A glycine marks this site on the fungal ribosomal protein L22e: it opens a loop just past a helix and, lacking a side chain, leaves its backbone within a binder's reach. The binder here is an antibody Fv.

Target sequence: MTSTTQKFFVDFKKPATDGVFDGPAFEKFLHDRIKVAGRAGQLGDKIKIQSEGVHKLSVSSTIPFSKRYLKYLTKKFLKKHQIRNYIRVIASSKNTYELRYFVVDEQDPEDDDDAAP

Starting antibody: VH: EVQLLESGGGLVQPGGSLRLSCAASGFTIGDYFMSWVRQAPGKGLEWVSSIEAGEDDTYYADSVKGRFTISRDNSKNTLYLQMNSLRAEDTAVYYCARGGSPSSEDLRTLSVWGQGTTVTVSS VL: QAVLTQPASLSASPGASASLTCTLRSGIRVEFKAVYWYQQKPGSPPQYLLRYANDFIKQQGSGVPSRFSGSKDASANAGILLISGLQSEDEADYYCMIIHDEGMVFGGGTKLTVL

Here is the predicted structure of the unmutated complex.
């Protein structure tokens, strides 16, 4: 089957540089939590997670994989590490999320909903 | 076996210049975030300047901007601090410190320190 | 106003605990910072002890005993270094540090005396 490869990025430079975000732990978390055919952690050659420089990673997929699913998993990681209240997952381009700090007064209704997609 | 050895300190008059060196052994200096931190006699630590791992981006404390230049020579495995327009308040022990590499989770942790070199700015 | 404020000195007995505070100035929230801690003994360069952002994002320095630990008091806007089971060799100067505006900022240091 010839497939179109989708590739999405998460840029975590700012919080990683400040020492409040663990990039290697995030990469492992994504590997362990992404489901293929209902089975987590069994990515095979269908999903590839790679470091893209020091403070960014990519998720490449030859099977259906939504950008929104990546946002959900990223928020889940932030919650597990108790930094969700301080860091927003912002779409910075069509294929890229950026992790940014926010102040409480600038609440985004989407950021209050951590339910699974 | 990882070591940092500073040199180039000395006595200099206000307005003068010095170049500090930090020779690295046991690792490749260009792969690590590197910093200069100083300590005036009887005083606390003050960050002076840093240079990124794997890149040439540089950072300076406001107190030294425009006067000091951090650089490295990967062929000599050596970090430098060029200090110009020296002032009495620049008198301190200057430490070289190694941070993390691009593969570490925290580039700015200063985990290895040299013994320091003393700069005295006095007329 | 100093970015980081540490008490100048602290005394504690052997076997007791010492709690060293590092208060960030108004406008910089400790919740958004990893707080780094360094120890310096007389005549020696500083040594890295640990960093603490929260219980899931923290690191102990190589060879640093587990009786050294970090925490935060968000209501006081402060990082905390806890040293339990104090020993005479813990007598030293202790500096906190944060990354702020792309630079490193050290506190003024606390001299810990073990009597």
């Amino acid at each position: 089957m010839t497939s179109t490869t989708q590739k999405f990025f998460v840029d975590f430079k700012k919080p990683a540089t400040d020492g409040v975000f663990d990039g290697p732990a995030f990469e492992k978390f994504l590997h362990d939590r992404i489901k293929v055919a209902g089975r987590a952690g069994q990515l095979g050659d269908k999903i590839k997670i790679q470091s893209e420089g020091v403070h960014k990673l990519s998720v490449s997929s030859t099977i259906p994989f939504s950008k929104r699913y990546l946002k959900y998993l990223t928020k889940k990681f932030l919650k597990k590490h108790q930094i969700r209240n301080y860091i927003r997952v912002i779409a910075s381009s069509k294929n890229t999320y950026e992790l940014r700090y926010f102040v409480v007064d600038e609440q985004d209704p989407e950021d209050d909903d951590d339910a699974a997609p | 076996e990882v070591q940092l050895l500073e040199s180039g300190g000395g006595l200099v008059q206000p307005g003068g210049s010095l170049r500090l060196s930090c020779a690295a052994s046991g690792f490749t200096i260009g792969d690590y975030f590197m910093s200069w931190v100083r300590q005036a006699p009887g005083k606390g630590l003050e960050w002076v300047s840093s240079i990124e791992a794997g890149e040439d981006d540089t950072y300076y404390a406001d107190s030294v901007k425009g006067r000091f230049t951090i650089s490295r020579d990967n062929s000599k495995n050596t970090l430098y601090l060029q200090m110009n327009s020296l002032r009495a308040e620049d008198t301190a022990v200057y430490y070289c410190a190694r941070g993390g590499s691009p593969s570490s989770e925290d580039l700015r942790t200063l985990s290895v320190w040299g013994q320091g070199t003393t700069v005295t700015v006095s007329s | 106003q100093a970015v980081l404020t540490q008490p100048a000195s602290l005394s504690a007995s052997p076997g007791a605990s010492a709690s060293l505070t590092c208060t960030l100035r108004s406008g910089i929230r400790v919740e958004f910072k990893a707080v780094y801690w360094y120890q310096q003994k007389p005549g020696s360069p500083p040594q890295y002890l640990l960093r603490y952002a929260n219980d899931f994002i923290k690191q102990q320095g190589s060879g640093v005993p587990s009786r050294f630990s970090g925490s935060k008091d968000a209501s006081a806007n402060a990082g905390i270094l806890l040293i339990s089971g104090l020993q005479s060799e813990d007598e030293a100067d202790y500096y906190c540090m944060i990354i702020h505006d792309e630079g490193m900022v050290f506190g003024g240091g606390t001299k810990l005396t073990v009597l």

Antibody residues carry HC or LC for heavy or light chain, residues without a prefix belong to the target, and numbering is sequential along each chain. The structures, and every verdict on whether a mutation strengthens, weakens or maintains binding, come from computation rather than measurement. Each candidate is built on and compared with the reference, the best design up to that point.

What comes of HC Glu105Phe + LC Phe32Lys + LC Ala34Lys + LC Ile57Tyr? In the starting antibody, the glutamate lies against Asp22 and Pro24, the phenylalanine against Tyr86, the alanine against Gly19, and the isoleucine among Val20, His81 and Ile83. Predicted binding is weaker. The candidate cannot be placed reliably on the target, and no single mutation can be blamed.

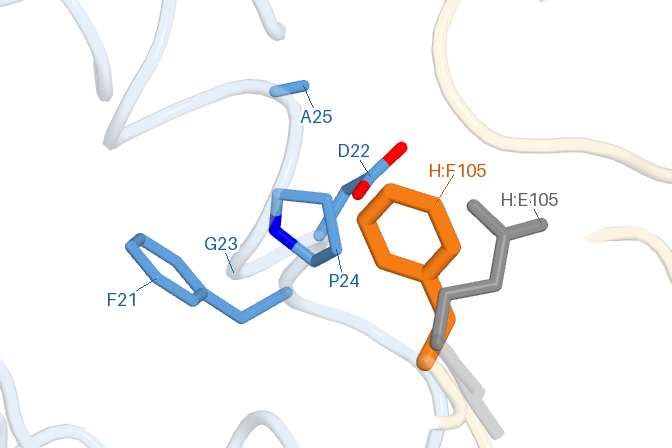
HC Glu105Phe, overlaid on the reference pose near Asp22 and Pro24, with the old side chain gray, the new one orange and target residues blue. These views use one predicted model apiece and draw its polar contacts as dashes; the text follows the consensus of the predictions, so the two can differ.

How does LC Arg51Asn fare? This framework arginine only grazes Gly19. Replacing it is predicted to diminish binding, and no dependable pose emerges. So faint a contact does not explain the loss.

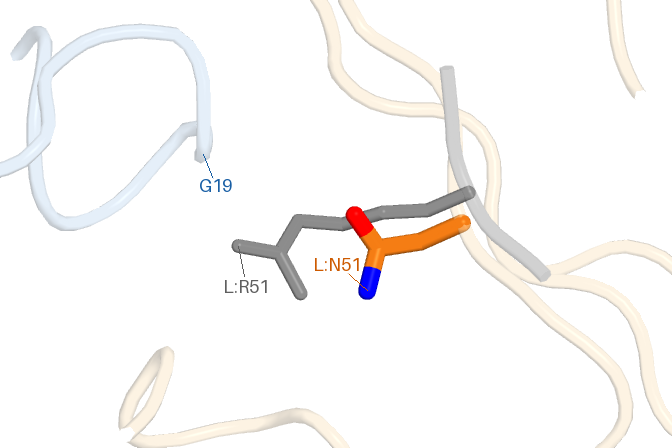
LC Arg51Asn beside Gly19.

What about HC Pro102Trp + HC Glu105Arg + LC Asn54Thr + LC Phe56Asn? The proline rests on Val54, the glutamate sits near the like-charged Asp22, the asparagine hydrogen-bonds to the His81 backbone, and the phenylalanine covers His81 and Gln82. Predicted binding is essentially unchanged, so the reference stays. HC Arg105 forms a salt bridge with Asp22, but HC Trp102 and LC Thr54 only brush the target, and LC Asn56 keeps just His81. Gains and losses may cancel.

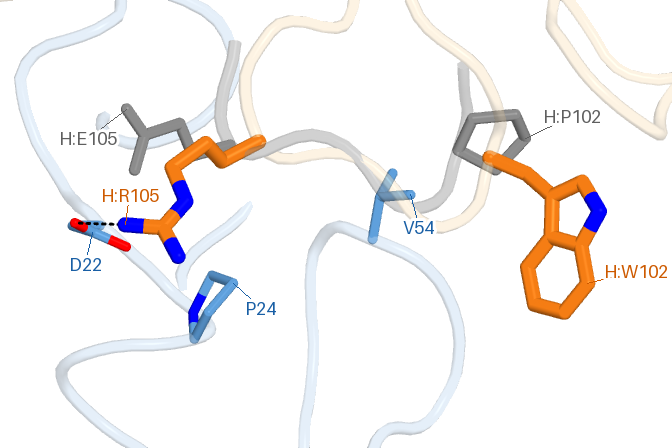
HC Glu105Arg + HC Pro102Trp with Asp22, Pro24 and Val54.

What does LC Ile57Asn do? The isoleucine nestles against Val20, His81 and Ile83. The mutation is predicted to diminish binding. The new pose is uncertain, but a polar amide is probably a poor partner for this largely hydrophobic patch.

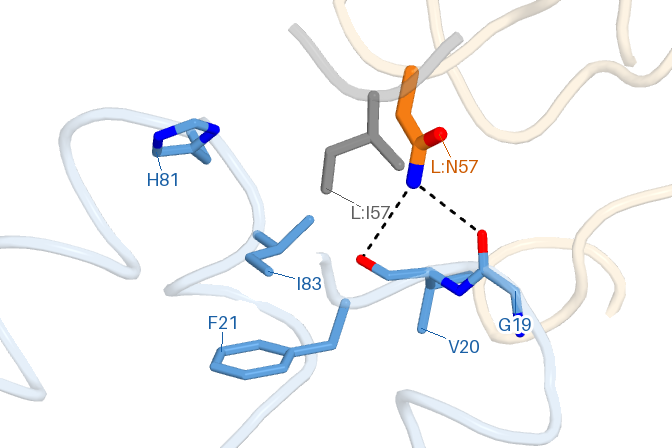
LC Ile57Asn among Val20, His81 and Ile83.

And HC Asp106Phe? This CDR-H3 aspartate has no consistent contact with the target. The mutation is predicted to boost binding greatly, and the candidate becomes the reference. The ring lies against Gly19, Phe21 and Asp22, and HC Glu105 no longer sits close to Asp22. Covering the loop with an aromatic face while removing negative charge near a target carboxylate likely explains the gain.

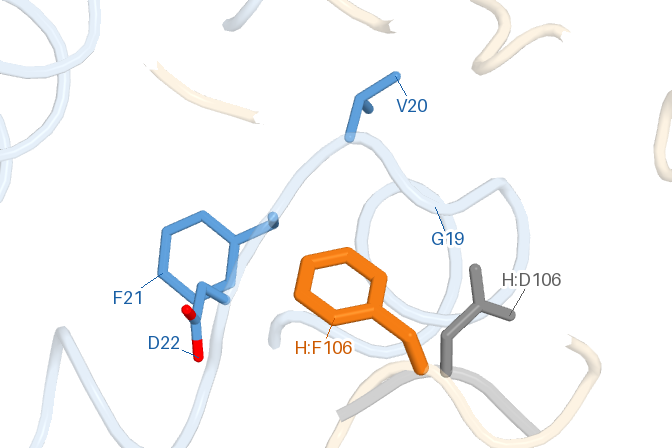
HC Asp106Phe beside Gly19, Phe21 and Asp22.

How does LC Ile57Asn behave in this new reference? The isoleucine still touches Val20, His81 and Ile83. Predicted binding is again weaker. The asparagine hydrogen-bonds to the backbone of Gly19 and Val20, which apparently does not repay the lost hydrophobic contact. A polar group must give up bonds to water before making such bonds, so their net value can be small.

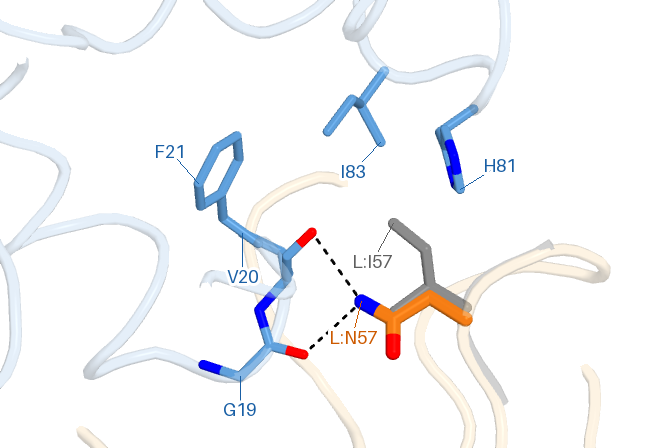
LC Ile57Asn with Gly19, Val20, His81 and Ile83.

What follows from HC Arg108Thr? The arginine leans on Thr17. Predicted binding is much weaker, with no trustworthy pose. Threonine may be too short to reach the target, although one contact hardly accounts for so large a loss.

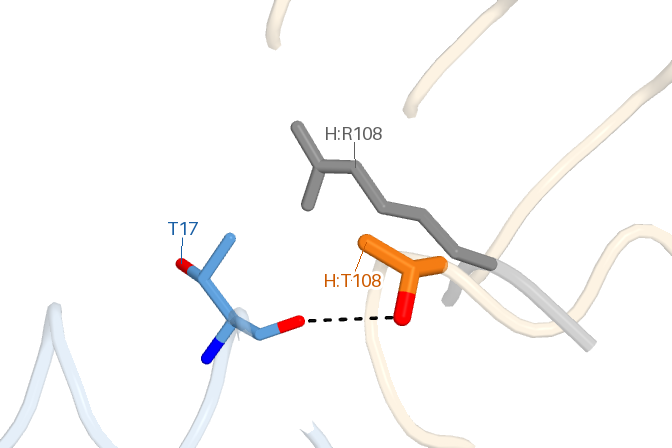
HC Arg108Thr near Thr17.

How does HC Phe106His compare? The phenylalanine spans Gly19, Phe21 and Asp22. The swap is predicted to diminish binding. Histidine retains only Gly19, suggesting that a smaller, more polar ring covers this loop less well.

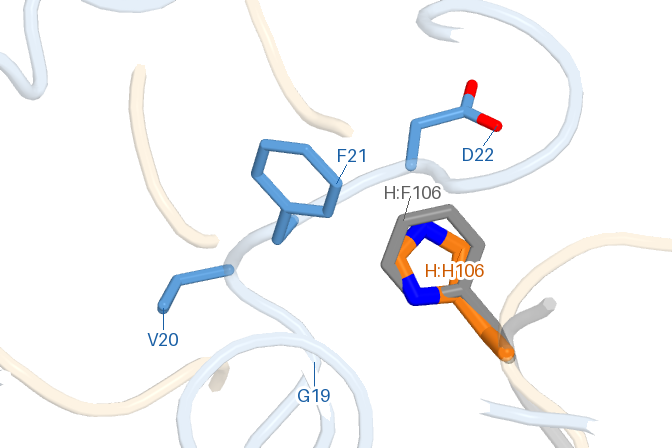
HC Phe106His beside Gly19, Phe21 and Asp22.

What is the effect of LC Glu102Trp? This CDR-L3 glutamate just skims Lys13. Predicted binding holds about level, and the mutation is not kept. Tryptophan spreads over Lys13, Lys14 and Thr17, but the added contact may merely offset the loss of a negative charge near two lysines.

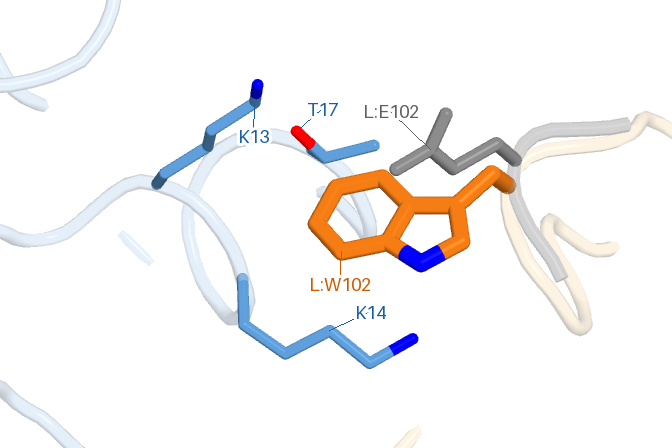
LC Glu102Trp with Lys13, Lys14 and Thr17.

What happens with HC Glu105Ser + LC Lys33Ser + LC Ala34Asn + LC Phe56Asn? The glutamate now has no stable partner, while the lysine forms a salt bridge with Asp18 close to the like-charged Lys14. The alanine touches Gly19 and shares a backbone hydrogen bond with Asp18, and the phenylalanine covers His81 and Gln82.

Together the mutations are predicted to diminish binding. Hydrogen bonds appear from HC Ser105 to Asp22 and the Gly23 backbone, from LC Asn34 to the Gly19 backbone, and from LC Asn56 to Gln82. However, the salt bridge disappears, as do the contacts of HC Pro102 with Val54, HC Phe106 with Phe21 and HC Arg108 with Thr17. These losses probably outweigh the new bonds.

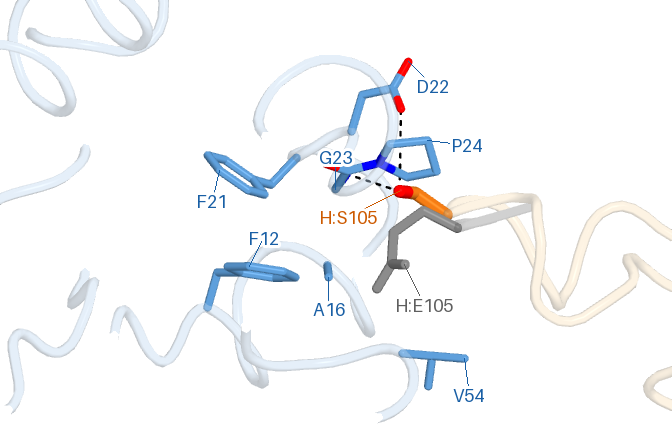
HC Glu105Ser near Asp22, Gly23 and Pro24.

Where does HC Pro102Tyr + HC Arg108Gln + LC Phe32Thr + LC Lys33Gly lead? The proline meets Val54, the arginine Thr17 and the lysine Asp18, while the phenylalanine lies against Tyr86 and Tyr101, with a backbone hydrogen bond to the latter. Predicted binding is far weaker. No reliable pose is found, and this candidate alone cannot show which mutation matters.

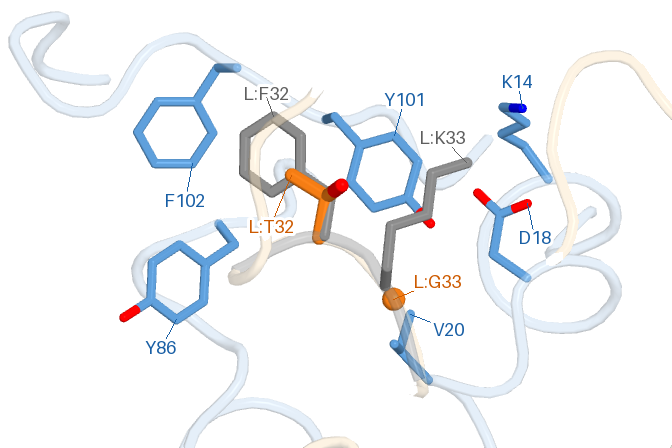
LC Phe32Thr + LC Lys33Gly, overlaid on the reference pose near Lys14, Asp18, Tyr86 and Tyr101.

What of LC Phe32Met? The ring engages both Tyr86 and Tyr101. Predicted binding stays much the same, and the reference stands. Methionine keeps Tyr86 but loses Tyr101, and HC Pro102 slips off Val54. A flexible hydrophobic side chain seems an adequate substitute here.

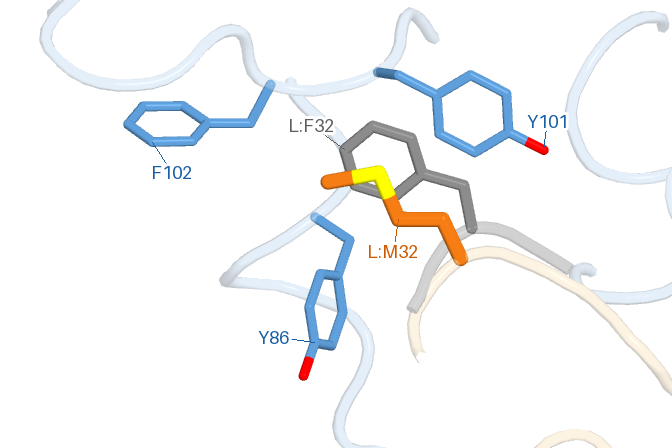
LC Phe32Met beside Tyr86 and Tyr101.

What does HC Arg108Gln do on its own? The arginine's partner is still Thr17. This mutation is predicted to diminish binding sharply, leaving the pose unresolved. Since threonine fares similarly, arginine's length or positive charge may be needed, perhaps to hold CDR-H3 in shape. This change could also account for much of the loss in the combination that includes it.

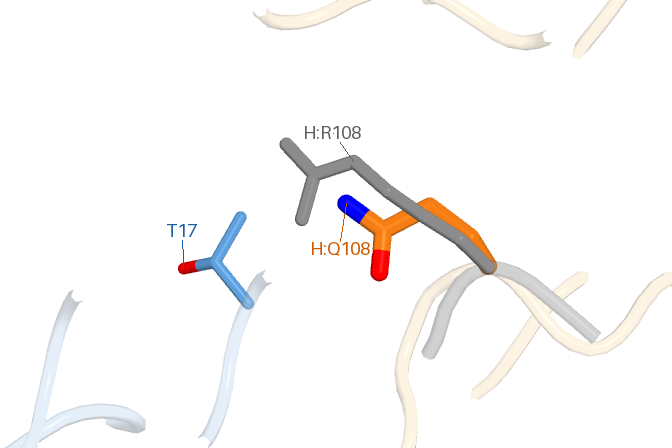
HC Arg108Gln near Thr17.

How about LC Ile99Val? The CDR-L3 isoleucine presses against Thr17 and Asp18. Predicted binding is stronger, and this candidate takes over as the reference. Valine keeps Thr17 and releases Asp18, against which LC Lys33 now nestles. Trimming one carbon may give the lysine room to settle beside its salt-bridge partner.

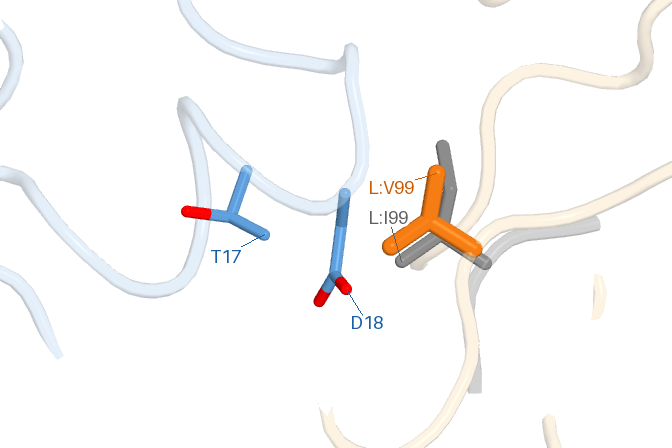
LC Ile99Val with Thr17 and Asp18.

What does LC Ile57Tyr bring by itself? The isoleucine occupies its patch of Val20, His81 and Ile83. Predicted binding is much weaker. Tyrosine keeps those neighbors, reaches Phe21 and Asp22 and hydrogen-bonds to His81, but LC Asn54 loses its bond to the His81 backbone. The ring may be too bulky for a spot that, judging also from asparagine, suits a compact hydrophobic residue.

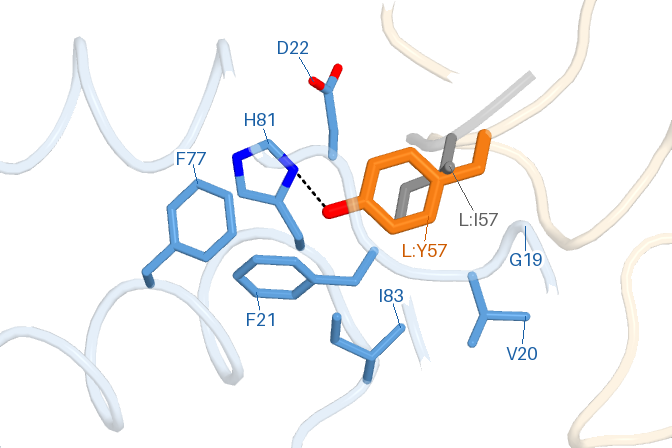
LC Ile57Tyr among Val20, Phe21, Asp22, His81 and Ile83.

What results from HC Glu52Asn + HC Pro102Ile + HC Glu105Gly + LC Phe56Val? HC Glu52 grazes Val54, the proline rests on it, HC Glu105 has no lasting contact, and the phenylalanine covers His81 and Gln82. The set is predicted to boost binding greatly and becomes the reference. HC Asn52, HC Ile102 and LC Val56 keep their predecessors' partners, HC Gly105 brushes Pro24, and LC Asn54 gains a hydrogen bond to the Gln82 backbone. Shedding two negative charges and letting CDR-L2 settle closer may both help, but no mutation can be credited individually.

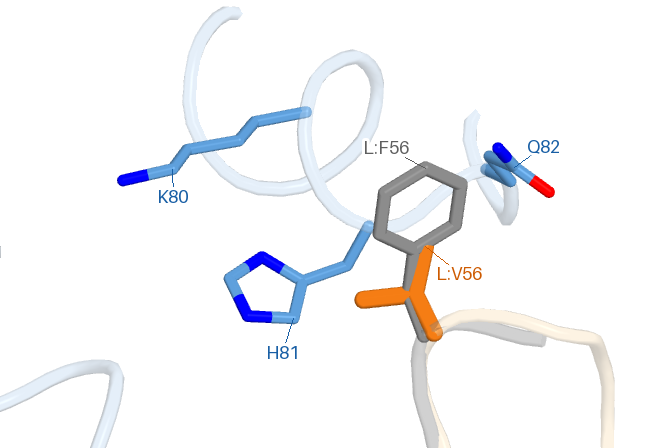
LC Phe56Val beside Lys80, His81 and Gln82.

Which design is best overall? It carries HC Glu52Asn + HC Pro102Ile + HC Glu105Gly + HC Asp106Phe + LC Phe56Val + LC Ile99Val. Its predicted binding is far stronger than the starting antibody's, and its interface is modelled with confidence.

Its sequence: VH: EVQLLESGGGLVQPGGSLRLSCAASGFTIGDYFMSWVRQAPGKGLEWVSSINAGEDDTYYADSVKGRFTISRDNSKNTLYLQMNSLRAEDTAVYYCARGGSISSGFLRTLSVWGQGTTVTVSS VL: QAVLTQPASLSASPGASASLTCTLRSGIRVEFKAVYWYQQKPGSPPQYLLRYANDVIKQQGSGVPSRFSGSKDASANAGILLISGLQSEDEADYYCMIVHDEGMVFGGGTKLTVL

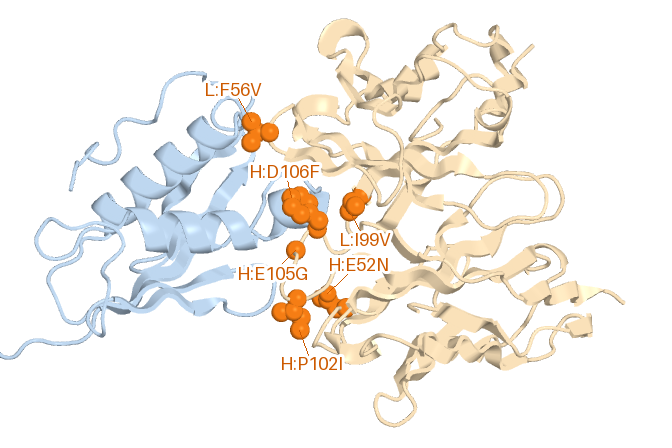
The whole final complex, with the target pale blue, the antibody pale orange and side chains that differ from the start as orange spheres.

What, then, does this target want from a binder? The predictions favor close coverage of the stretch from Thr17 to Asp22: a nonpolar aromatic ring at HC 106 over Gly19 and Phe21, arginine at HC 108 and the compact valine at LC 99 against Thr17, and isoleucine at LC 57 among Val20, His81 and Ile83. Around this core, the best model pairs LC Lys33 with Asp18 and bonds LC Asn54 to the backbone of His81 and Gln82, while LC 32 accepts phenylalanine or methionine against Tyr86. Branched hydrophobic residues at HC 102 and LC 56, with neutral ones at HC 52 and HC 105, are favored as a group.

The predictions argue against aspartate or histidine at HC 106, a polar or bulky residue at LC 57, shorter neutral replacements for HC Arg108 or LC Arg51, and trading established packing for extra hydrogen bonds.